# Design review of a nanobody against a retroviral aspartyl protease

The starting design was a nanobody modelled with its CDR2 and CDR3 loops against a retroviral aspartyl protease from Chloroflexota. All structures, and all gains, losses and neutral effects, were computational estimates rather than measurements.

Target: MGEVVATLGIWAADGSRIENINMRVDTGASFSQLPGKTLRDLGWIPTLPRLRADLVDGTQTTVEVGEVRVRYGEESLTRLFVFGEEDCPKLLGSDTLQGLRLGVDPVNHVLIDIPTHR

Starting nanobody: QVQLQESGGGLVQAGGSLRLSCAASGRIFSIGAVGWFRQAPGKEREFVAAIFWNVRISYDADSVKGRFAISRDNAKNTVYLQMNSLKPEDTAVYYCAAMGPGGNLLLEERYDYWGQGTQVTVSS

Predicted complex (target, then binder):
């Protein structure tokens, strides 16, 4: 099964521009992730205090997390992002996909709209 | 609708421990995070600790960091607050609360569902 890549618009925090960023879709990741430098250059900061993350093997670490405004198509919304290391993978996670009402087409390796119950 | 039921409160001596439970029922799939808040007599309600429902990421307020630990048991749809090294200033009514997905779990106004509260009294 091939990699699914999508382009996500990341708003600058002051609303002045959108930067389109290619991201790997990772439905196993809860939060989306971008390099912290990339997000800070757009004016976003990790406004939450460092949060505790409990890993599966029982170890604990801390993560930087903040709200980032994103766009896909005509939809924009605010999602929590992990502010990762400079060379971290650019991940489009399940929290963002659900907020945008998107799913993965495993045959064509693309994102598709998911009907919602209104 | 999400319903939350706290339990585990009571009277304990300073230095002691209690474990609070918050059992969730109803539309469980709509929960994004569960938090604990407390209110002492004559004071504003304050944040204690919170945890995301579907990921092992949490936060403890500075006043309780190192003494309290929040956790969850998804098989039981229950969030726990282990309270150790209790002090008289921890005396309060403790509330659990739930919010939907995608948000700042530290902000009280993001929590739409609240339990009835459980009293914790720490004597010196």
């Amino acid at each position: 099964m091939g990699e699914v890549v999508a382009t996500l618009g990341i708003w600058a925090a002051d609303g002045s521009r959108i930067e389109n960023i290619n991201m790997r879709v990772d439905t196993g990741a809860s939060f989306s992730q971008l390099p912290g430098k990339t997000l800070r250059d757009l004016g976003w900061i990790p406004t939450l205090p460092r949060l505790r993350a409990d890993l599966v093997d029982g170890t604990q670490t801390t993560v930087e997390v903040g709200e980032v405004r994103v766009r896909y198509g005509e939809e924009s919304l605010t999602r929590l992002f992990v502010f990762g290391e400079e060379d971290c993978p650019k991940l489009l996670g399940s929290d963002t996909l659900q907020g945008l009402r998107l799913g993965v087409d495993p045959v064509n390796h693309v994102l598709i709209d998911i009907p919602t119950h209104r | 609708q999400v319903q939350l039921q706290e339990s585990g409160g009571g009277l304990v001596q300073a230095g002691g421990s209690l474990r609070l439970s918050c059992a969730a029922s109803g539309r469980i799939f709509s929960i994004g995070a569960v938090g604990w808040f407390r209110q002492a007599p004559g004071k504003e309600r304050e944040f204690v600790a919170a945890i995301f429902w579907n990921v092992r990421i949490s936060y403890d307020a500075d006043s309780v960091k190192g003494r309290f630990a929040i956790s969850r048991d998804n098989a039981k749809n229950t969030v726990y607050l282990q309270m150790n090294s209790l002090k008289p200033e921890d005396t309060a009514v403790y509330y659990c609360a739930a919010m939907g997905p995608g948000g700042n779990l530290l902000l009280e106004e993001r929590y739409d569902y609240w339990g009835q509260g459980t009293q914790v009294t720490v004597s010196s």

Numbering is sequential along each chain. In CDR2, Arg56 and Ser58 formed backbone hydrogen bonds with a target strand at Asp54 and Arg52. Binder Phe52, Val55, Ile57 and Tyr59 covered a largely hydrophobic surface including target Phe31, Leu51 and Leu80. In CDR3, Asn104 and Leu106 rested on target Leu48.

Each candidate carried edits to the best nanobody so far, the parent sequence, and was compared with it.

1. Methionine in place of Arg56, with alanine in place of Gly102, was expected to help, and both entered the parent sequence. Met56 kept arginine's backbone hydrogen bond and packing with target Asp54, while position 102 shifted from grazing target Arg79 and Asp95 to grazing Leu80. Binder Leu106 lost its packing against target Leu48. These contacts did not explain the gain.

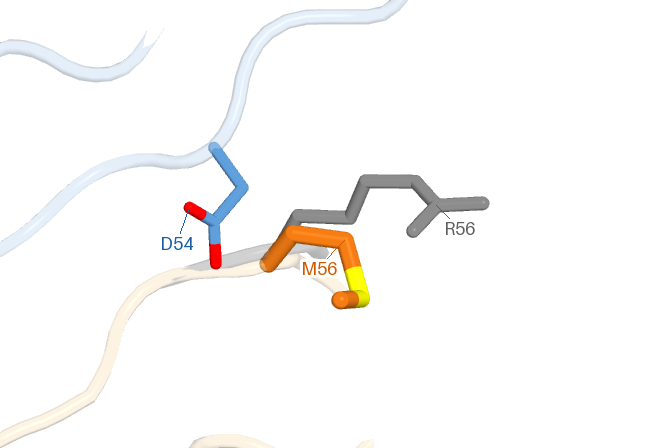
Methionine in place of Arg56 near target Asp54, with the old side chain gray, the new one orange and the target blue. The close-ups each come from a single predicted structure, whose polar contacts are dashed; the text goes by what most predictions agree on, which may be fewer bonds.

2. Asparagine in place of Met56, with tryptophan in place of Leu106, was predicted to be very damaging. The old residues had touched target Asp54 and Pro49, respectively, but the candidate could not be placed reliably, leaving its contacts unknown.

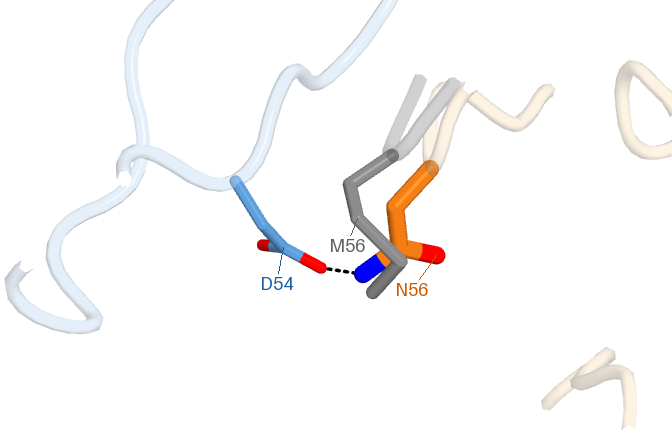
Asparagine in place of Met56, beside target Asp54.

3. With tryptophan in place of Phe52 and isoleucine in place of Leu106, the modelled interface deteriorated sharply. Binder Phe52 had lain against target Phe31 and Leu80, and binder Leu106 against target Pro49. No dependable arrangement emerged; either the larger ring or the altered branching may have fitted poorly.

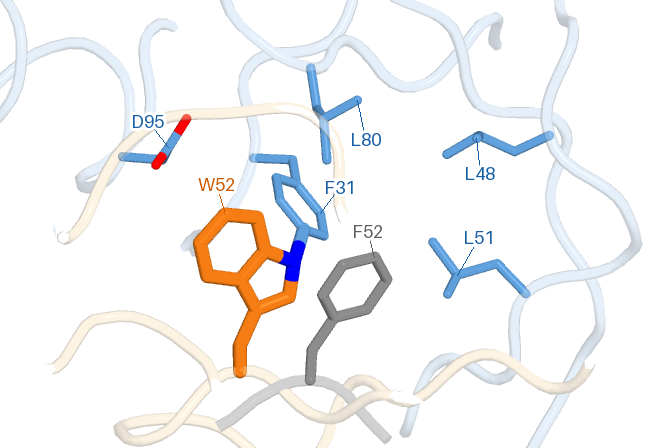
Tryptophan in place of Phe52, with target Phe31, Leu48, Leu51, Leu80 and Asp95.

4. Arginine in place of Phe52, with valine in place of Leu106, was expected to hurt badly. The binding geometry became uncertain. A charge may have been unwelcome beside hydrophobic target Phe31 and Leu80, or the shorter valine may have missed target Pro49.

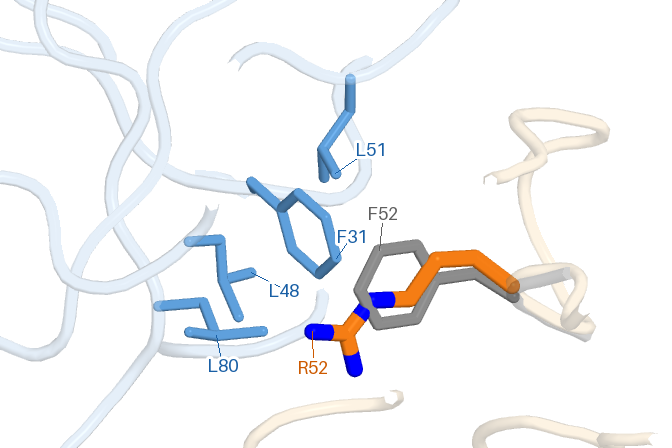
Arginine in place of Phe52, overlaid on the parent's pose near target Phe31, Leu48, Leu51 and Leu80.

5. Alanine in place of Gly103, with asparagine in place of Arg110, was predicted to be advantageous, and both were kept. Glycine had brushed target Leu48, Glu67 and Leu80; alanine brushed only Leu80. Asn110 gave up arginine's salt bridge to target Glu67, and binder Asn54 lost a backbone hydrogen bond to target Ser30. Such losses left the improvement unexplained.

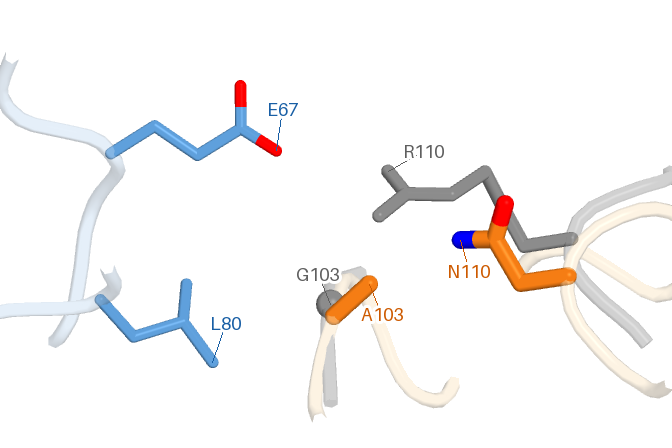
Alanine in place of Gly103 and asparagine in place of Arg110, with target Glu67 and Leu80.

6. Phenylalanine in place of Tyr59, with leucine in place of Ala102, was expected to hurt greatly. The tyrosine had contacted target Pro49 and Leu51, and the alanine by now lay against target Phe31. Without a trustworthy model of the candidate, the missing hydroxyl and the added bulk both remained possible causes.

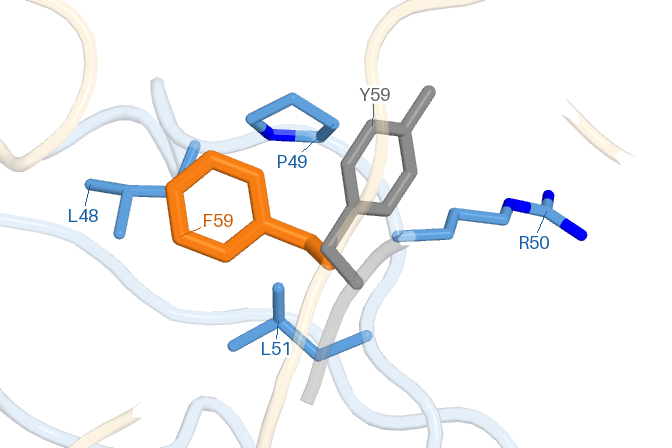
Phenylalanine in place of Tyr59, with target Leu48, Pro49, Arg50 and Leu51.

7. With serine in place of Ala102, the modelled interface improved, and the edit was carried forward. Where alanine had met target Phe31, serine packed against target Arg79 and hydrogen-bonded to target Arg79, Asp95 and the Leu80 backbone. A small hydroxyl-bearing side chain can both donate and accept hydrogen bonds, which probably suited this polar spot and outweighed a lost backbone bond from binder Ile70 to target Arg52.

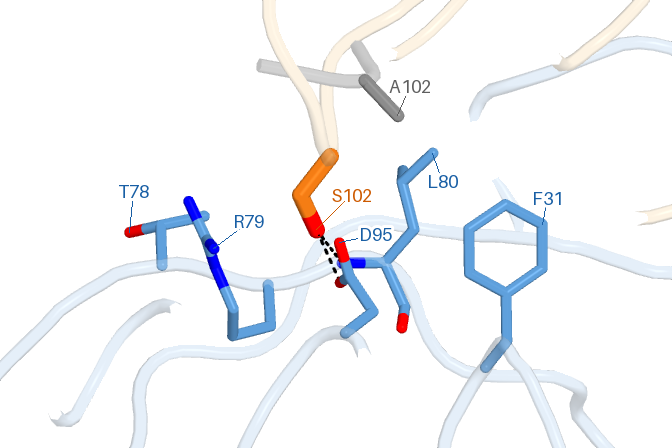
Serine in place of Ala102, with target Phe31, Arg79, Leu80 and Asp95.

8. Histidine in place of Phe29, tyrosine in place of Phe52 and lysine in place of Ala103 were together expected to help, and all joined the parent sequence. His29 lost a faint contact with target Arg118, Tyr52 preserved the packing against target Phe31 and Leu80, and Lys103, like alanine, only skimmed target Leu80. Binder Tyr59 and Leu106 moved from target Pro49 to target Arg50 and Leu48, respectively. No single edit could be credited.

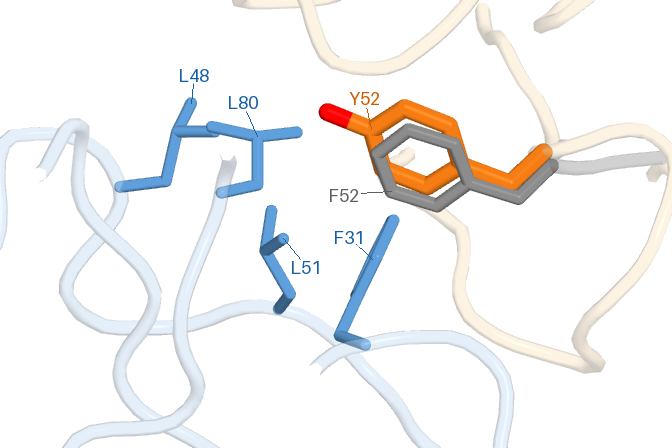
Tyrosine in place of Phe52, with target Phe31, Leu48, Leu51 and Leu80.

9. Glycine in place of Ser102 was predicted to be severely damaging. Serine's packing against target Arg79 and its hydrogen bonds to target Leu80 and Asp95 gave way to glancing contact with the latter pair. This lone edit supported the inference that serine's polar contacts mattered.

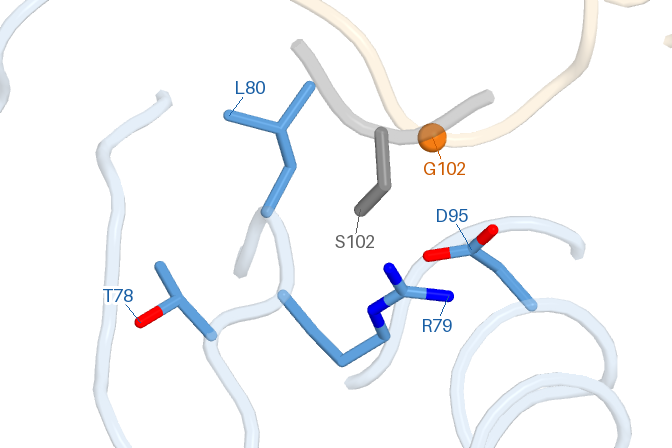
Glycine in place of Ser102, with target Thr78, Arg79, Leu80 and Asp95.

10. With phenylalanine in place of Tyr52 and threonine in place of Ser102, the modelled interface deteriorated greatly. No reliable placement showed whether the ring still met target Phe31 or the hydroxyl still reached target Asp95. Phenylalanine had served in earlier parents, so threonine's extra methyl was the likelier cause, though it was not tested alone.

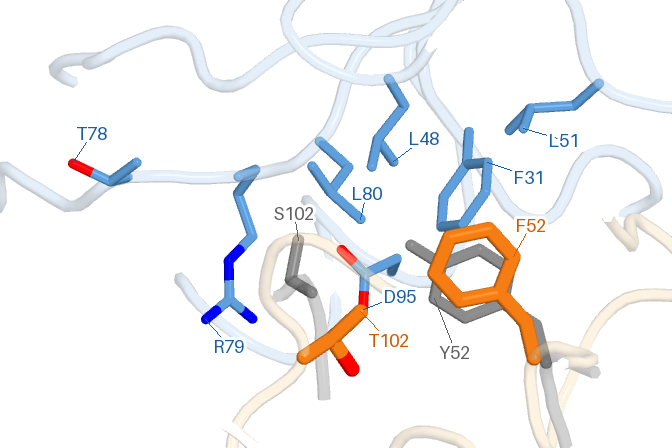
Phenylalanine in place of Tyr52 and threonine in place of Ser102, with target Phe31, Arg79, Leu80 and Asp95.

11. Glycine in place of Ser102, with serine in place of Asn104, was expected to hurt severely. The nanobody's position became doubtful. Removing the serine that bonded to target Leu80 and Asp95 could have sufficed, as in candidate 9, so the value of asparagine's contact with target Leu48 stayed unclear.

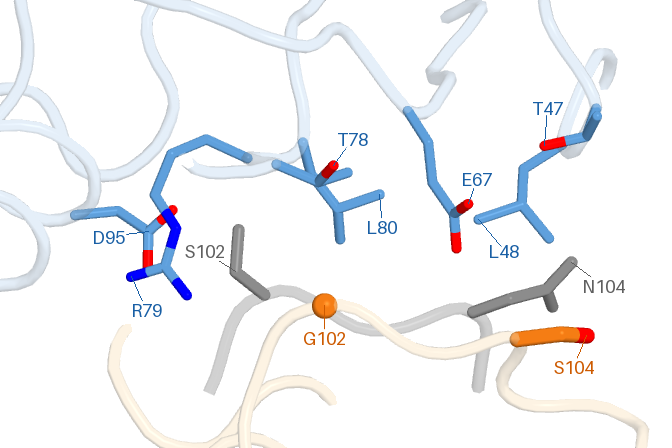
Glycine in place of Ser102 and serine in place of Asn104, overlaid on the parent's pose near target Leu48, Arg79, Leu80 and Asp95.

12. Leucine in place of Tyr52, with methionine in place of Lys103, was predicted to be highly damaging. The new contacts could not be established. Leucine may have covered target Phe31 and Leu80 less well than a flat ring, but losing the lysine, despite its marginal contact with target Leu80, could also have mattered.

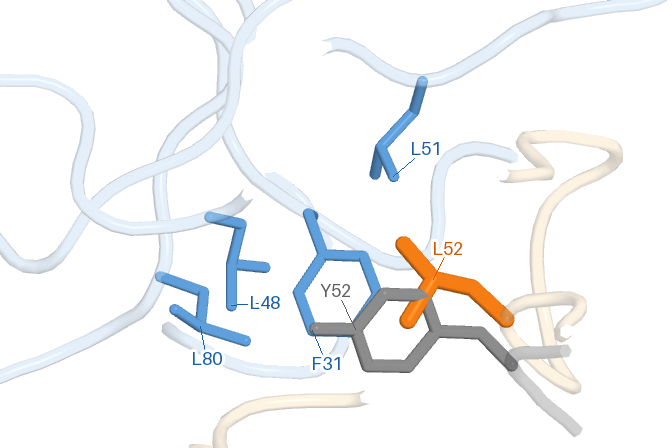
Leucine in place of Tyr52, with target Phe31, Leu48, Leu51 and Leu80.

13. Isoleucine in place of both Met56 and Ser58 was expected to hurt badly. The old residues had paired with the target backbone at Asp54 and Arg52, serine adding a further hydrogen bond to that arginine. No credible complex resulted, perhaps because branched side chains crowded this pairing.

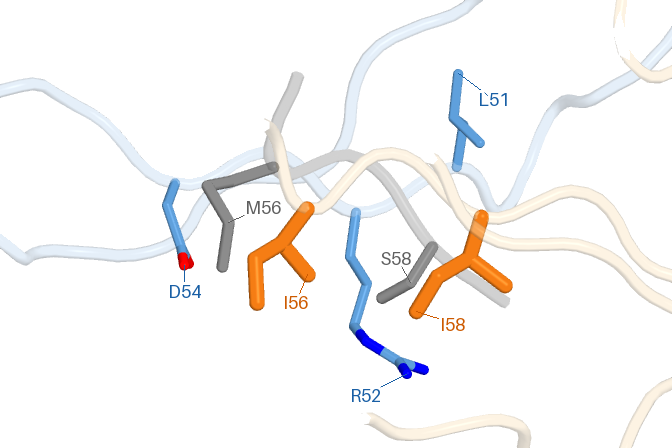
Isoleucine in place of Met56 and Ser58, with target Leu51, Arg52 and Asp54.

14. With leucine in place of Ile57 and phenylalanine in place of Tyr59, the modelled interface deteriorated steeply. The isoleucine had nestled among target Phe31, Leu51, Ala53 and Val63, and the tyrosine against target Arg50 and Leu51; their replacements could not be located with confidence. Candidate 6 had also removed this tyrosine's hydroxyl, but neither candidate isolated that edit.

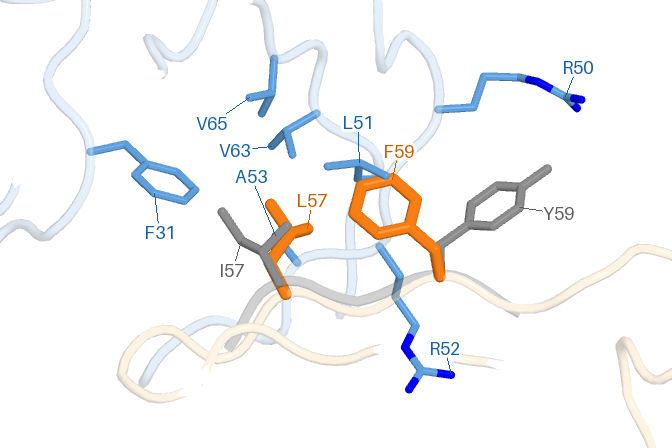
Leucine in place of Ile57 and phenylalanine in place of Tyr59, overlaid on the parent's pose near target Phe31, Arg50, Leu51, Ala53 and Val63.

15. Threonine in place of Val55 was predicted to be damaging. Threonine still touched target Ser30 and Phe31, but neighboring binder Met56 lost its backbone hydrogen bond and packing with target Asp54. Exchanging a methyl for a hydroxyl beside an aromatic ring may have unsettled this stretch of CDR2.

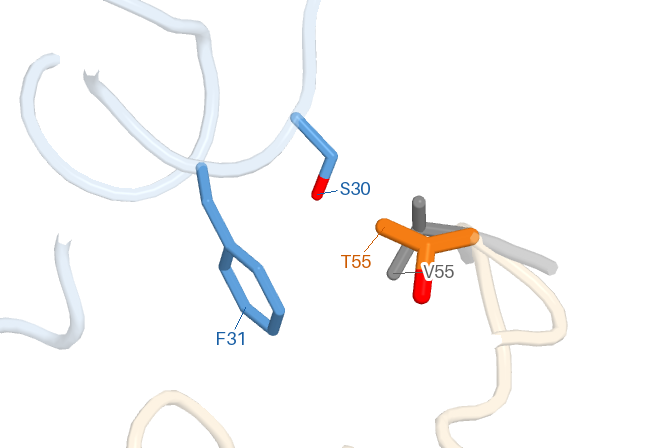
Threonine in place of Val55, with target Ser30 and Phe31.

16. Glycine in place of both Ser58 and Tyr59 was expected to hurt. Gly58 kept the backbone pairing with target Arg52 but lacked serine's additional hydrogen bond. Gly59 merely grazed target Leu51, where tyrosine had covered target Arg50 and Leu51. Backbone pairing apparently could not make up for the missing side chains.

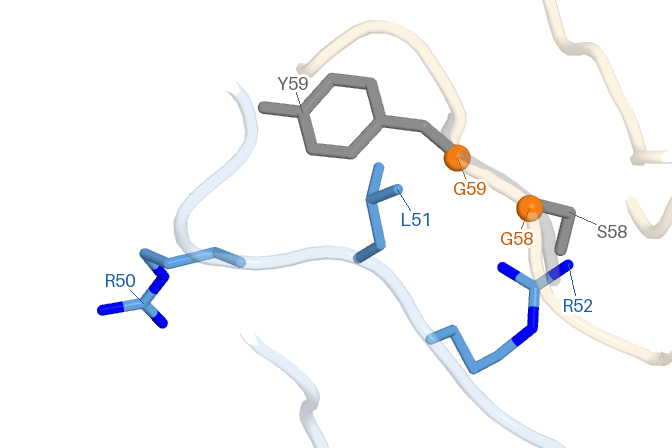
Glycine in place of Ser58 and Tyr59, with target Arg50, Leu51 and Arg52.

17. Isoleucine in place of Leu106 was predicted to be strongly damaging. Both isomers lay against target Leu48, which lost contact with binder Asn104 and gained it with binder Tyr59. Branching nearer the backbone may have shifted CDR3, although this modest rearrangement hardly explained so large a decline.

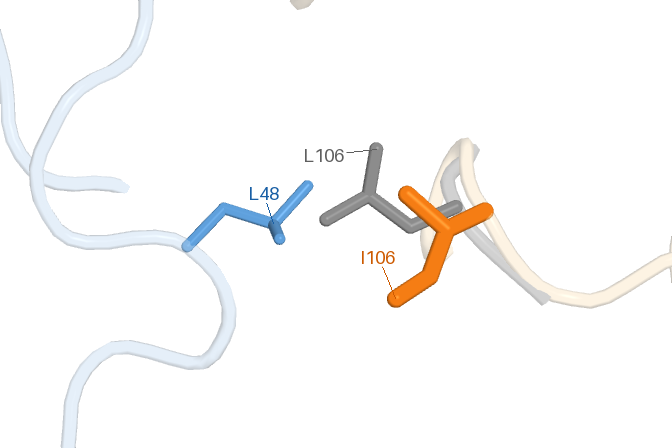
Isoleucine in place of Leu106, beside target Leu48.

18. With glycine in place of Lys103, the modelled interface deteriorated sharply. Both residues only brushed target Leu80, but binder Ser102 lost its hydrogen bond to that residue's backbone. Glycine's flexibility may have loosened the loop, a reading consistent with the gain when candidate 5 replaced it.

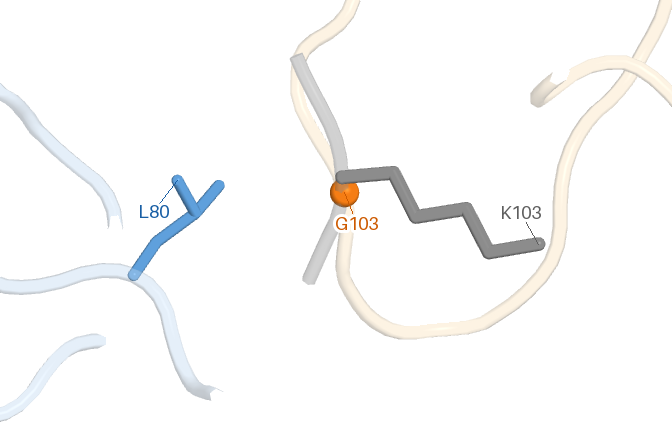
Glycine in place of Lys103, beside target Leu80.

Candidate 8 was the best overall, with a confidently modelled interface predicted to be far better than the starting one. It carried His29, Tyr52, Met56, Ser102, Lys103 and Asn110.

Final nanobody: QVQLQESGGGLVQAGGSLRLSCAASGRIHSIGAVGWFRQAPGKEREFVAAIYWNVMISYDADSVKGRFAISRDNAKNTVYLQMNSLKPEDTAVYYCAAMGPSKNLLLEENYDYWGQGTQVTVSS

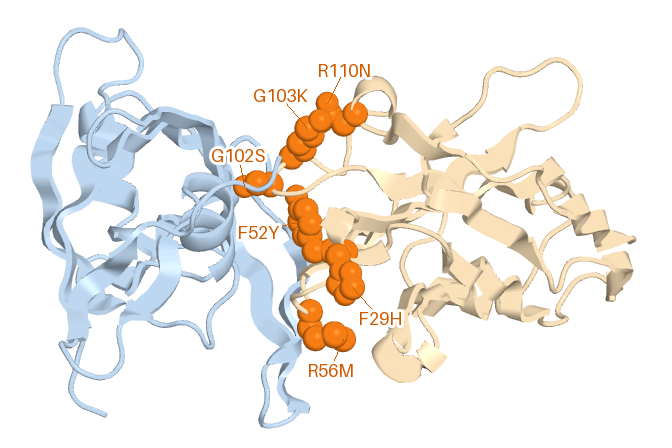
The final complex, with the target pale blue, the binder pale orange and side chains that differ from the start as orange spheres.

The predictions favored a CDR2 that paired its backbone, at positions 56 and 58, with target Asp54 and Arg52 while covering the adjacent hydrophobic surface. That meant a tyrosine or phenylalanine at binder position 52 against target Phe31 and Leu80, nonpolar valine at 55, isoleucine at 57 and tyrosine at 59. Target Arg52 also received a hydrogen bond from binder Ser58 and a salt bridge from framework Asp60. The preferences at binder positions 52 and 56 through 59 rested on combined edits and were less certain.

In CDR3, the predictions favored serine at 102 against target Arg79, Leu80 and Asp95, lysine over glycine at 103, and leucine at 106 alongside Asn104 on target Leu48. They argued most directly against glycine at binder positions 102 or 103, threonine at 55 and isoleucine at 106, and more tentatively against larger residues at 102 or tryptophan, arginine or leucine at 52.